User: The target, an amidohydrolase from Planctomycetota, is: MTPEDAVQRCNTILAHAWMVRTFLKHADEVQDNEDMLDVPRTLYDSIRAVEPAYQRGDHADYLRRLKGKLPKLRRAAEHFAAHFRDFSPHTNFEMADLSLRGVVRELEEVFSALALPPG

The starting 81-residue minibinder is: MKKKKNEKELEEFVEILKELEKEMMELSKKFGYGPYTKFLFEAFGEIFKEAIEALKEGDLDGFFFYVRYLFRFIKYLRRFV

Co-folded model of the target and the binder:
């Protein structure tokens, strides 16, 4: 996988992540729970961290920054998975959990593929 | 004159939003009914509202950021149809 291909895949995955962030930011159940607000904040920070590099076409900087965010993104996904049922039985929160787990998994797959030689 | 010029720029940005809404509506017809589809379209609607609010506040950098992510999300969804 080339760096350019990796950036394009990550950027598409992050669009899905932005949807999750937006849902959570506007959910009353999350706004009433300060611990859960860290989840949409982590998504926001990660996405905003890479956007300038994307606009410049700096694939190496984009990927370096996003890789650095992965541990915090994984912890945010784990935290959400562990706690969302404590304050909401709503199906949208189950869907957000599935999406967030999928986002982290897909990003990790890109970085795994990027570490392999093309061909 | 300034007011009319600003209204023309606003109309152009509103047309971008109308195109996004049209593309999302067309795409939604290709997805089956279900709780995940409902979740995704609700999230799209919230970002769409954020774009409108940014435009109303004169925050063009914010508006284009949200518009870029709406188009990227449509691209993401096209992977599944």
């Amino acid at each position: 996988m080339t760096p350019e291909d990796a950036v394009q895949r990550c950027n598409t995955i992050l669009a899905h992540a932005w949807m999750v962030r937006t849902f959570l930011k506007h959910a009353d159940e999350v706004q009433d729970n300060e611990d859960m607000l860290d989840v949409p904040r982590t998504l926001y920070d990660s996405i905003r961290a890479v956007e300038p590099a994307y606009q410049r076409g700096d694939h190496a900087d984009y990927l370096r920054r996003l890789k650095g965010k992965l541990p915090k993104l994984r912890r945010a996904a784990e935290h959400f998975a562990a706690h969302f049922r404590d304050f909401s039985p709503h199906t949208n929160f189950e869907m957000a959990d599935l999406s967030l787990r999928g986002v982290v998994r897909e990003l990790e797959e890109v970085f795994s593929a990027l570490a392999l030689p093309p061909g | 004159m300034k007011k009319k010029k600003n209204e023309k720029e606003l109309e152009e940005f509103v047309e971008i939003l109308k195109e996004l809404e049209k593309e999302m509506m067309e795409l939604s017809k290709k997805f089956g009914y279900g709780p995940y589809t409902k979740f995704l379209f609700e999230a799209f609607g919230e970002i769409f509202k954020e774009a409108i609010e940014a435009l109303k506040e004169g925050d063009l950098d914010g508006f284009f950021f949200y518009v870029r992510y709406l188009f990227r999300f449509i691209k993401y969804l096209r992977r599944f149809v």

Where do they meet?

Expert: The binder's second and third helices lie across a helical surface, covering the target's Ala15, Trp18, Met19, Phe23 and Met95, with polar partners such as His16, Glu51 and Asn92 alongside. Every structure and outcome here is computed, not measured.

User: I can only afford designs that improve on the parent, the best so far. Does L40N qualify?

Expert: It doesn't; predicted binding falls sharply. Leu40, in helix 2, only grazes the target's His16, and asparagine makes no lasting contact. Hydrogen bonds from binder Tyr36 to target Ser99 and binder Tyr69 to target Glu51 disappear, suggesting an indirect effect.

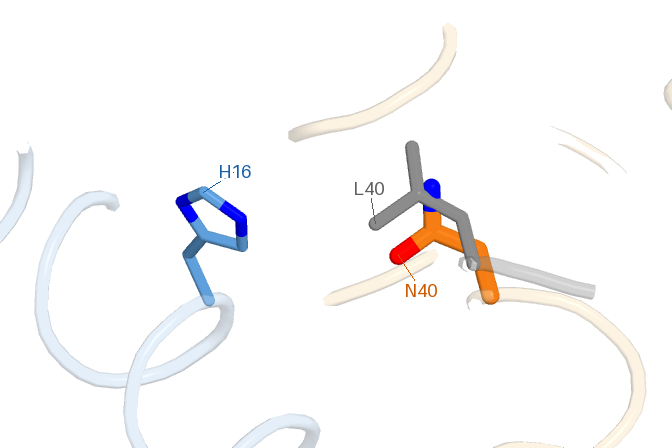
L40N near the target's His16, with the old side chain gray, the new one orange and target residues blue. Here and below, any dashes link polar atoms that lie close in one sampled model; the description keeps to bonds found in a majority of the models.

User: Is Y69K better, worse or the same?

Expert: Much worse, by prediction. Tyr69, in helix 3, rests against the target's Ala15, Trp18 and Ile47 and hydrogen-bonds to Glu51. With lysine, the binder cannot be placed reliably, perhaps because a charged chain suits that nonpolar patch poorly.

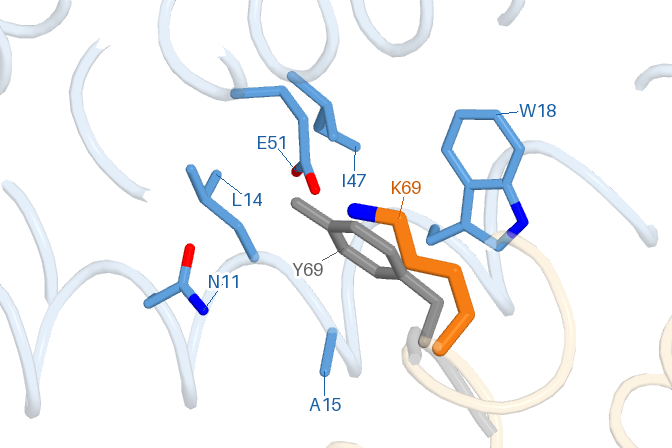
Y69K with the target's Ala15, Trp18, Ile47 and Glu51.

User: Suppose F65R, R68E and F73N were present together. Would this be a poorer binder?

Expert: Yes, a far poorer one in the prediction, with no dependable placement. In the parent's helix 3, Phe65 meets the target's Trp18, Arg48 and Glu51, Arg68 forms a salt bridge with Glu51, and Phe73 covers Ala15, His16 and Met19. This design removes both rings and reverses a charge, so no single substitution can be blamed.

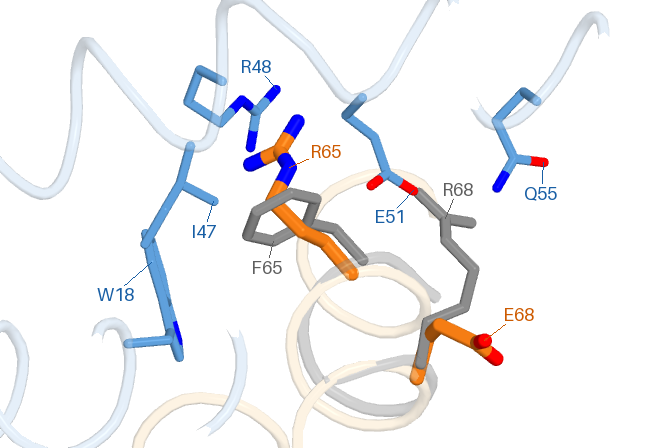
F65R and R68E, overlaid on the parent's pose, near the target's Trp18, Arg48, Glu51 and Gln55.

User: Is F65R alone likely to hurt the interaction?

Expert: Yes, it likely hurts badly, and the binder's position is again uncertain. Arginine replaces a ring lying against the target's Trp18 and brings positive charge near its Arg48, either of which could be costly.

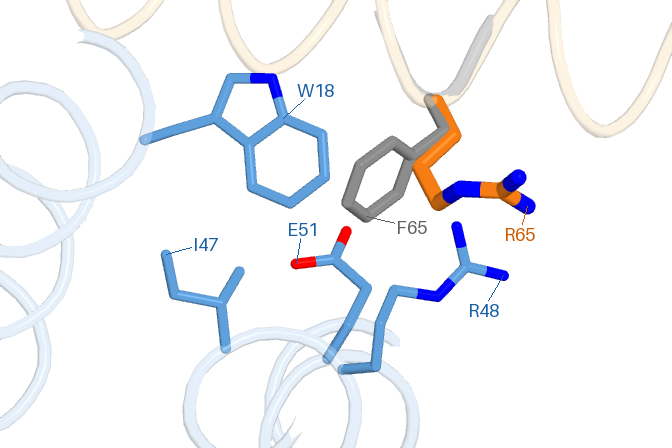
F65R, overlaid on the parent's pose, beside the target's Trp18, Arg48 and Glu51.

User: Were the binder to carry F73K, how would it fare?

Expert: Likely far worse than the parent, with no trustworthy arrangement of the complex. Lysine would put a charge where the ring covers the target's Ala15, His16 and Met19, plausibly with nothing to offset burying it.

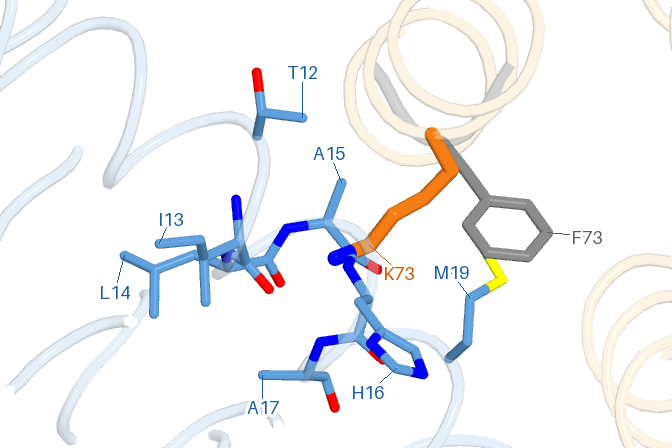
F73K, overlaid on the parent's pose, by the target's Ala15, His16 and Met19.

User: Does E46L hurt binding?

Expert: No, it is predicted to help. Glu46, in helix 2, only brushes the target's Thr22 and His26, whereas leucine settles against His26. A nonpolar side chain probably covers that ring without the cost of stripping water from a charge. This design becomes the parent.

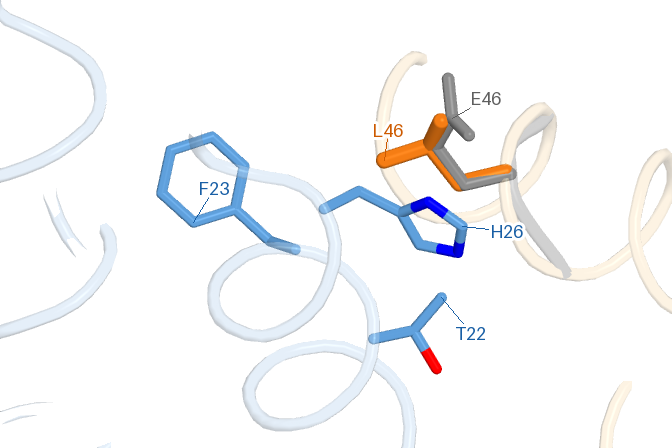
E46L beside the target's Thr22, Phe23 and His26.

User: Does L46R earn a place in my budget?

Expert: It doesn't; computed binding drops steeply. Arginine keeps leucine's contact with the target's His26 and adds Thr22, but binder Glu50 loses a salt bridge to target Lys25. With both glutamate and arginine trailing leucine, this position seems to prefer an uncharged side chain.

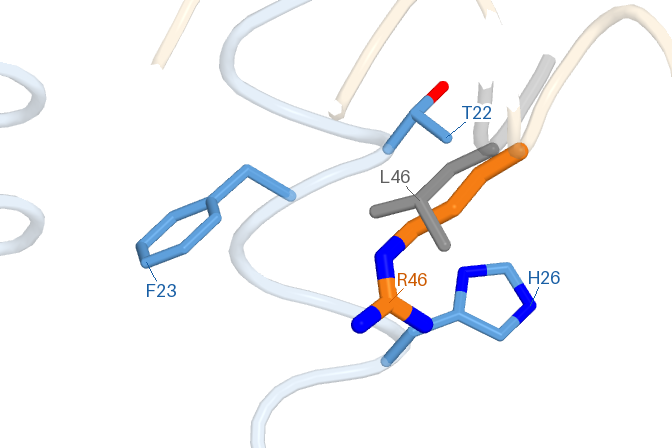
L46R beside the target's Thr22, Phe23 and His26.

User: Is F65L better than the parent, worse or the same?

Expert: Worse, as modelled. Leucine touches the same target residues as phenylalanine: Trp18, Arg48 and Glu51. Staying nonpolar may preserve the placement that arginine loses, while the smaller side chain presumably covers Trp18 less fully.

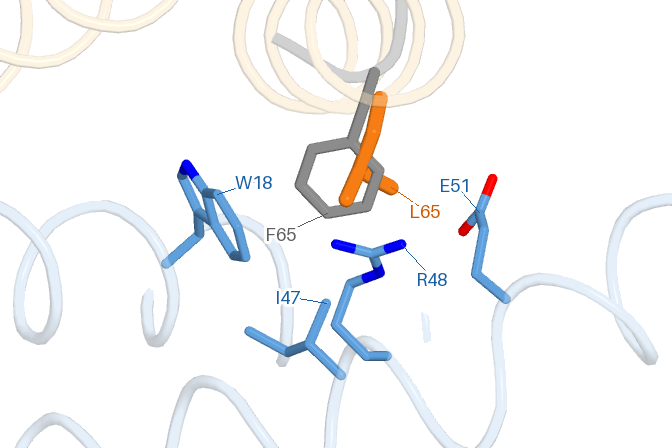
F65L with the target's Trp18, Arg48 and Glu51.

User: Suppose F39L were present. Would binding be poorer?

Expert: Yes, it is expected to be much poorer. Phe39, in helix 2, nestles among the target's Met19, Phe23, Asn92, Met95 and Ala96. Leucine no longer reaches Met19 or Asn92, and the binder's hydrogen bonds to Ser99 and Asn92 and salt bridge to Arg21 go too. The pocket apparently needs the ring's bulk.

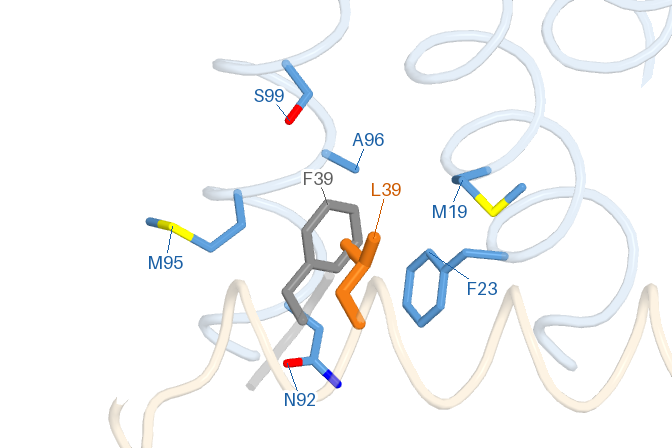
F39L among the target's Met19, Phe23, Asn92, Met95 and Ala96.

User: Is L40R likely to hurt?

Expert: No, predicted binding stays about the same. In this parent, Leu40 leans on the target's Met19; arginine only skims Met19 and His16. Binder Tyr36 loses its hydrogen bond to His16, while binder Lys75 gains contact with target Thr12. The contacts do not explain why arginine is tolerated when asparagine alone is not.

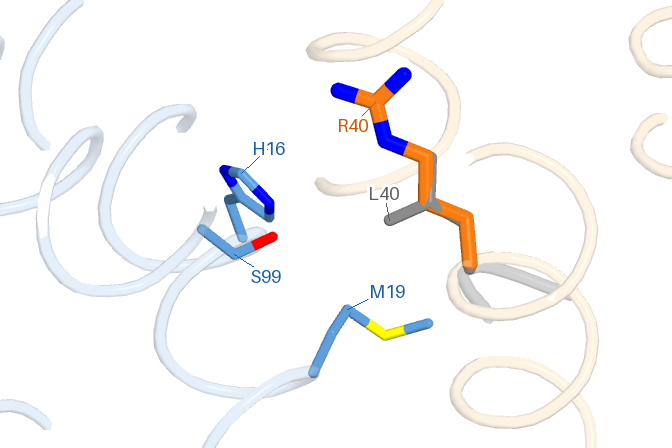
L40R near the target's His16, Met19 and Ser99.

User: How would a binder carrying K4P, Y36R and F73Q fare?

Expert: Likely far worse than the parent. Position 4, in helix 1, stays off the target. Arg36 keeps the tyrosine's contact with the target's Met95 but loses its hydrogen bonds to His16 and Ser99. Gln73 still touches Met19 and adds hydrogen bonds to His16, while the binder's polar links to Asn92 and Arg21 vanish. Losing aromatic rings may outweigh the new bonds, though the substitutions cannot be separated.

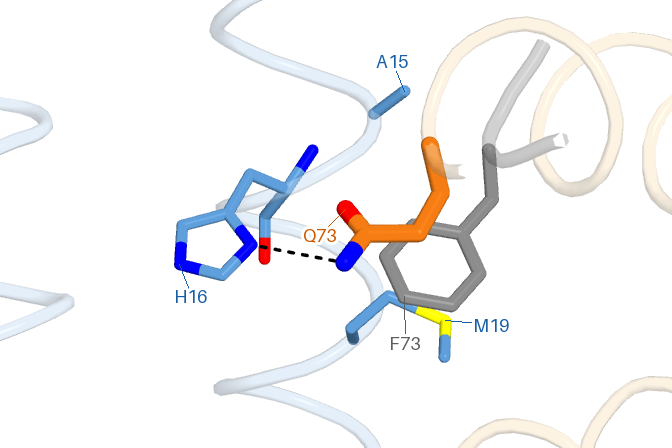
F73Q with the target's Ala15, His16 and Met19.

User: Do L40N, A43L and I47V together hurt binding?

Expert: No, they help greatly in the prediction. In helix 2, Ala43 touches only the target's Met19, while leucine also reaches Val20 and Phe23. Binder Val47 keeps the isoleucine's contacts with Trp18, Met19 and Thr22, and Asn40 gives up Met19 to graze His16 and Ser99. Binder Leu46 shifts from His26 to Phe23, and binder Glu50 loses its salt bridges.

Fuller nonpolar packing is a plausible reason, but no design isolates A43L or I47V. L40N does badly alone in the starting design, so its setting evidently matters. All three carry forward into the new parent.

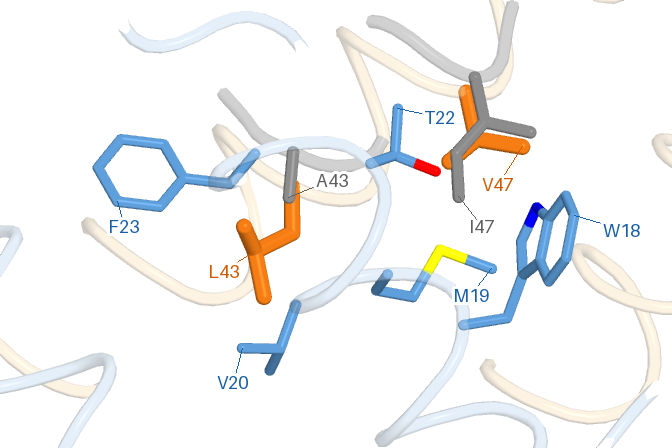
A43L and I47V against the target's Trp18, Met19, Val20, Thr22 and Phe23.

User: Does R79K qualify as an improvement?

Expert: It doesn't; predicted binding is flat. Arg79, in helix 3, lies against the target's Arg9, like charge beside like. Lysine instead hydrogen-bonds to Thr12, an exchange that seems to matter little at this edge of the site.

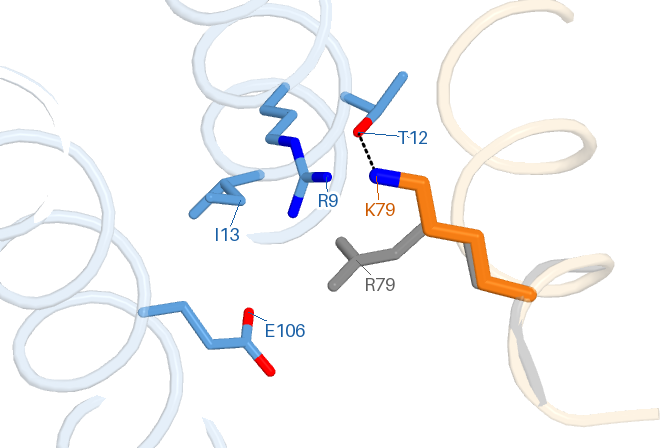
R79K near the target's Arg9, Thr12 and Glu106.

User: Is a design with E42R, F65M and R72F better, worse or the same?

Expert: Much worse, as computed. Arg42, in helix 2, loses the glutamate's hydrogen bond to the target's Asn92, while Met65 keeps the ring's partners. In helix 3, Arg72 hydrogen-bonds to the target's Asn11, touches Tyr54 and pairs with Glu51; phenylalanine meets only Thr12. Binder Tyr69 also loses its bond to Glu51. The broken polar network probably contributes, but each substitution's share is unknown.

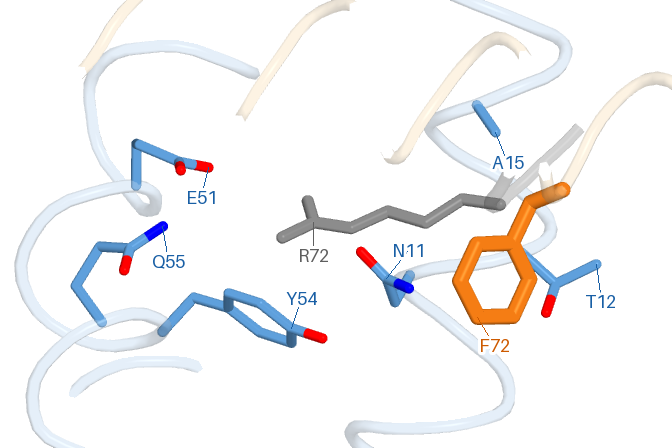
R72F near the target's Asn11, Thr12, Glu51 and Tyr54.

User: Suppose E19Q, F31L and K75E were present. Would the binder be poorer?

Expert: No, it is predicted to be about as good. Binder positions 19, in helix 1, and 31, in a loop, have no lasting target contact before or after. Position 75, in helix 3, touches the target's Thr12 with either charge, presumably because that partner is neutral.

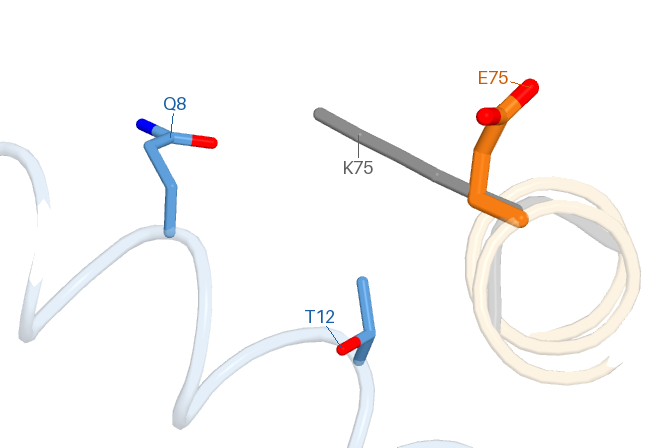
K75E near the target's Gln8 and Thr12.

User: Is E15S likely to hurt the interaction?

Expert: No, it probably stays the same. Binder position 15 sits in helix 1, where neither glutamate nor serine engages the target.

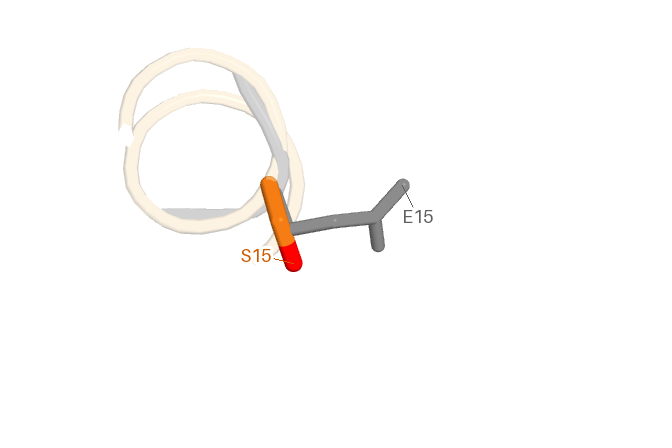
E15S, with no target residue close enough to draw.

User: Were the binder to carry I52V, Y69N and F73Q, how would it fare?

Expert: Likely worse than the parent. Position 52, in helix 2, stays clear of the target. Asn69 keeps the target's Ala15 and Trp18 but loses Ile47 and Glu51. Gln73 keeps Met19 and hydrogen-bonds to His16 but leaves Ala15. The hydrogen bonds of binder Tyr36, Arg72 and Tyr76 to Ser99, Asn11 and His16, respectively, also go. Small amides probably cover this surface less well than rings, though neither is tested alone.

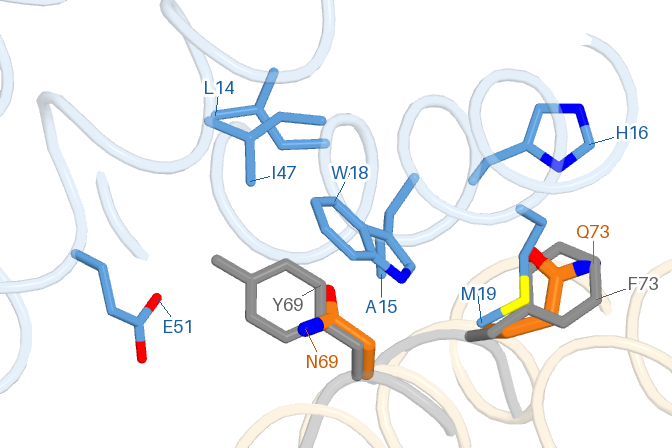
Y69N and F73Q with the target's Ala15, His16, Trp18, Met19, Ile47 and Glu51.

User: Which design is best overall?

Expert: The one carrying L40N, A43L, E46L and I47V, with a confidently modelled interface and far better predicted binding than the start: MKKKKNEKELEEFVEILKELEKEMMELSKKFGYGPYTKFNFELFGLVFKEAIEALKEGDLDGFFFYVRYLFRFIKYLRRFV

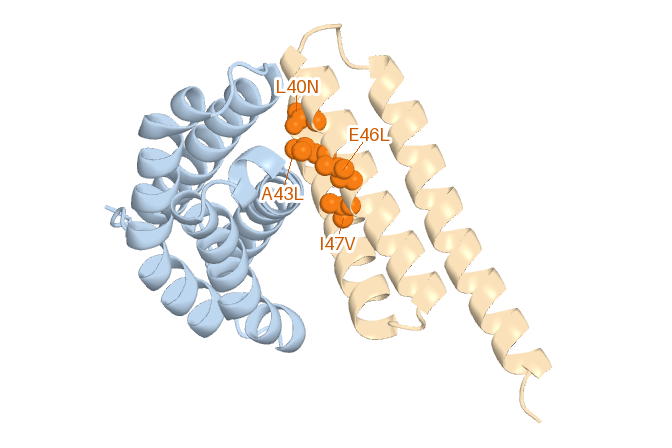
The final complex, target pale blue and binder pale orange, with side chains that differ from the start as orange spheres.

User: What does this target want from a binder?

Expert: The predictions favor aromatic rings at binder positions 39, in the pocket by the target's Phe23 and Met95; 65 and 69, against Trp18; and 73, over Ala15 and Met19. They favor leucine at 46 and, as a set, Asn40, Leu43 and Val47, the last two extending the nonpolar cover around the target's Met19.

Around that core, the best design keeps polar links: binder Tyr36 to target His16 and Ser99, Glu42 to Asn92, Tyr76 to His16 and Glu106, and Arg68, Tyr69 and Arg72 to Glu51. Their individual worth is less certain. Binder positions 15, 19, 31, 75 and 79 tolerate the substitutions tried.

The predictions argue against charge at 46, 65, 69 or 73, shrinking the rings at 39 or 65, and introducing Asn40 on its own.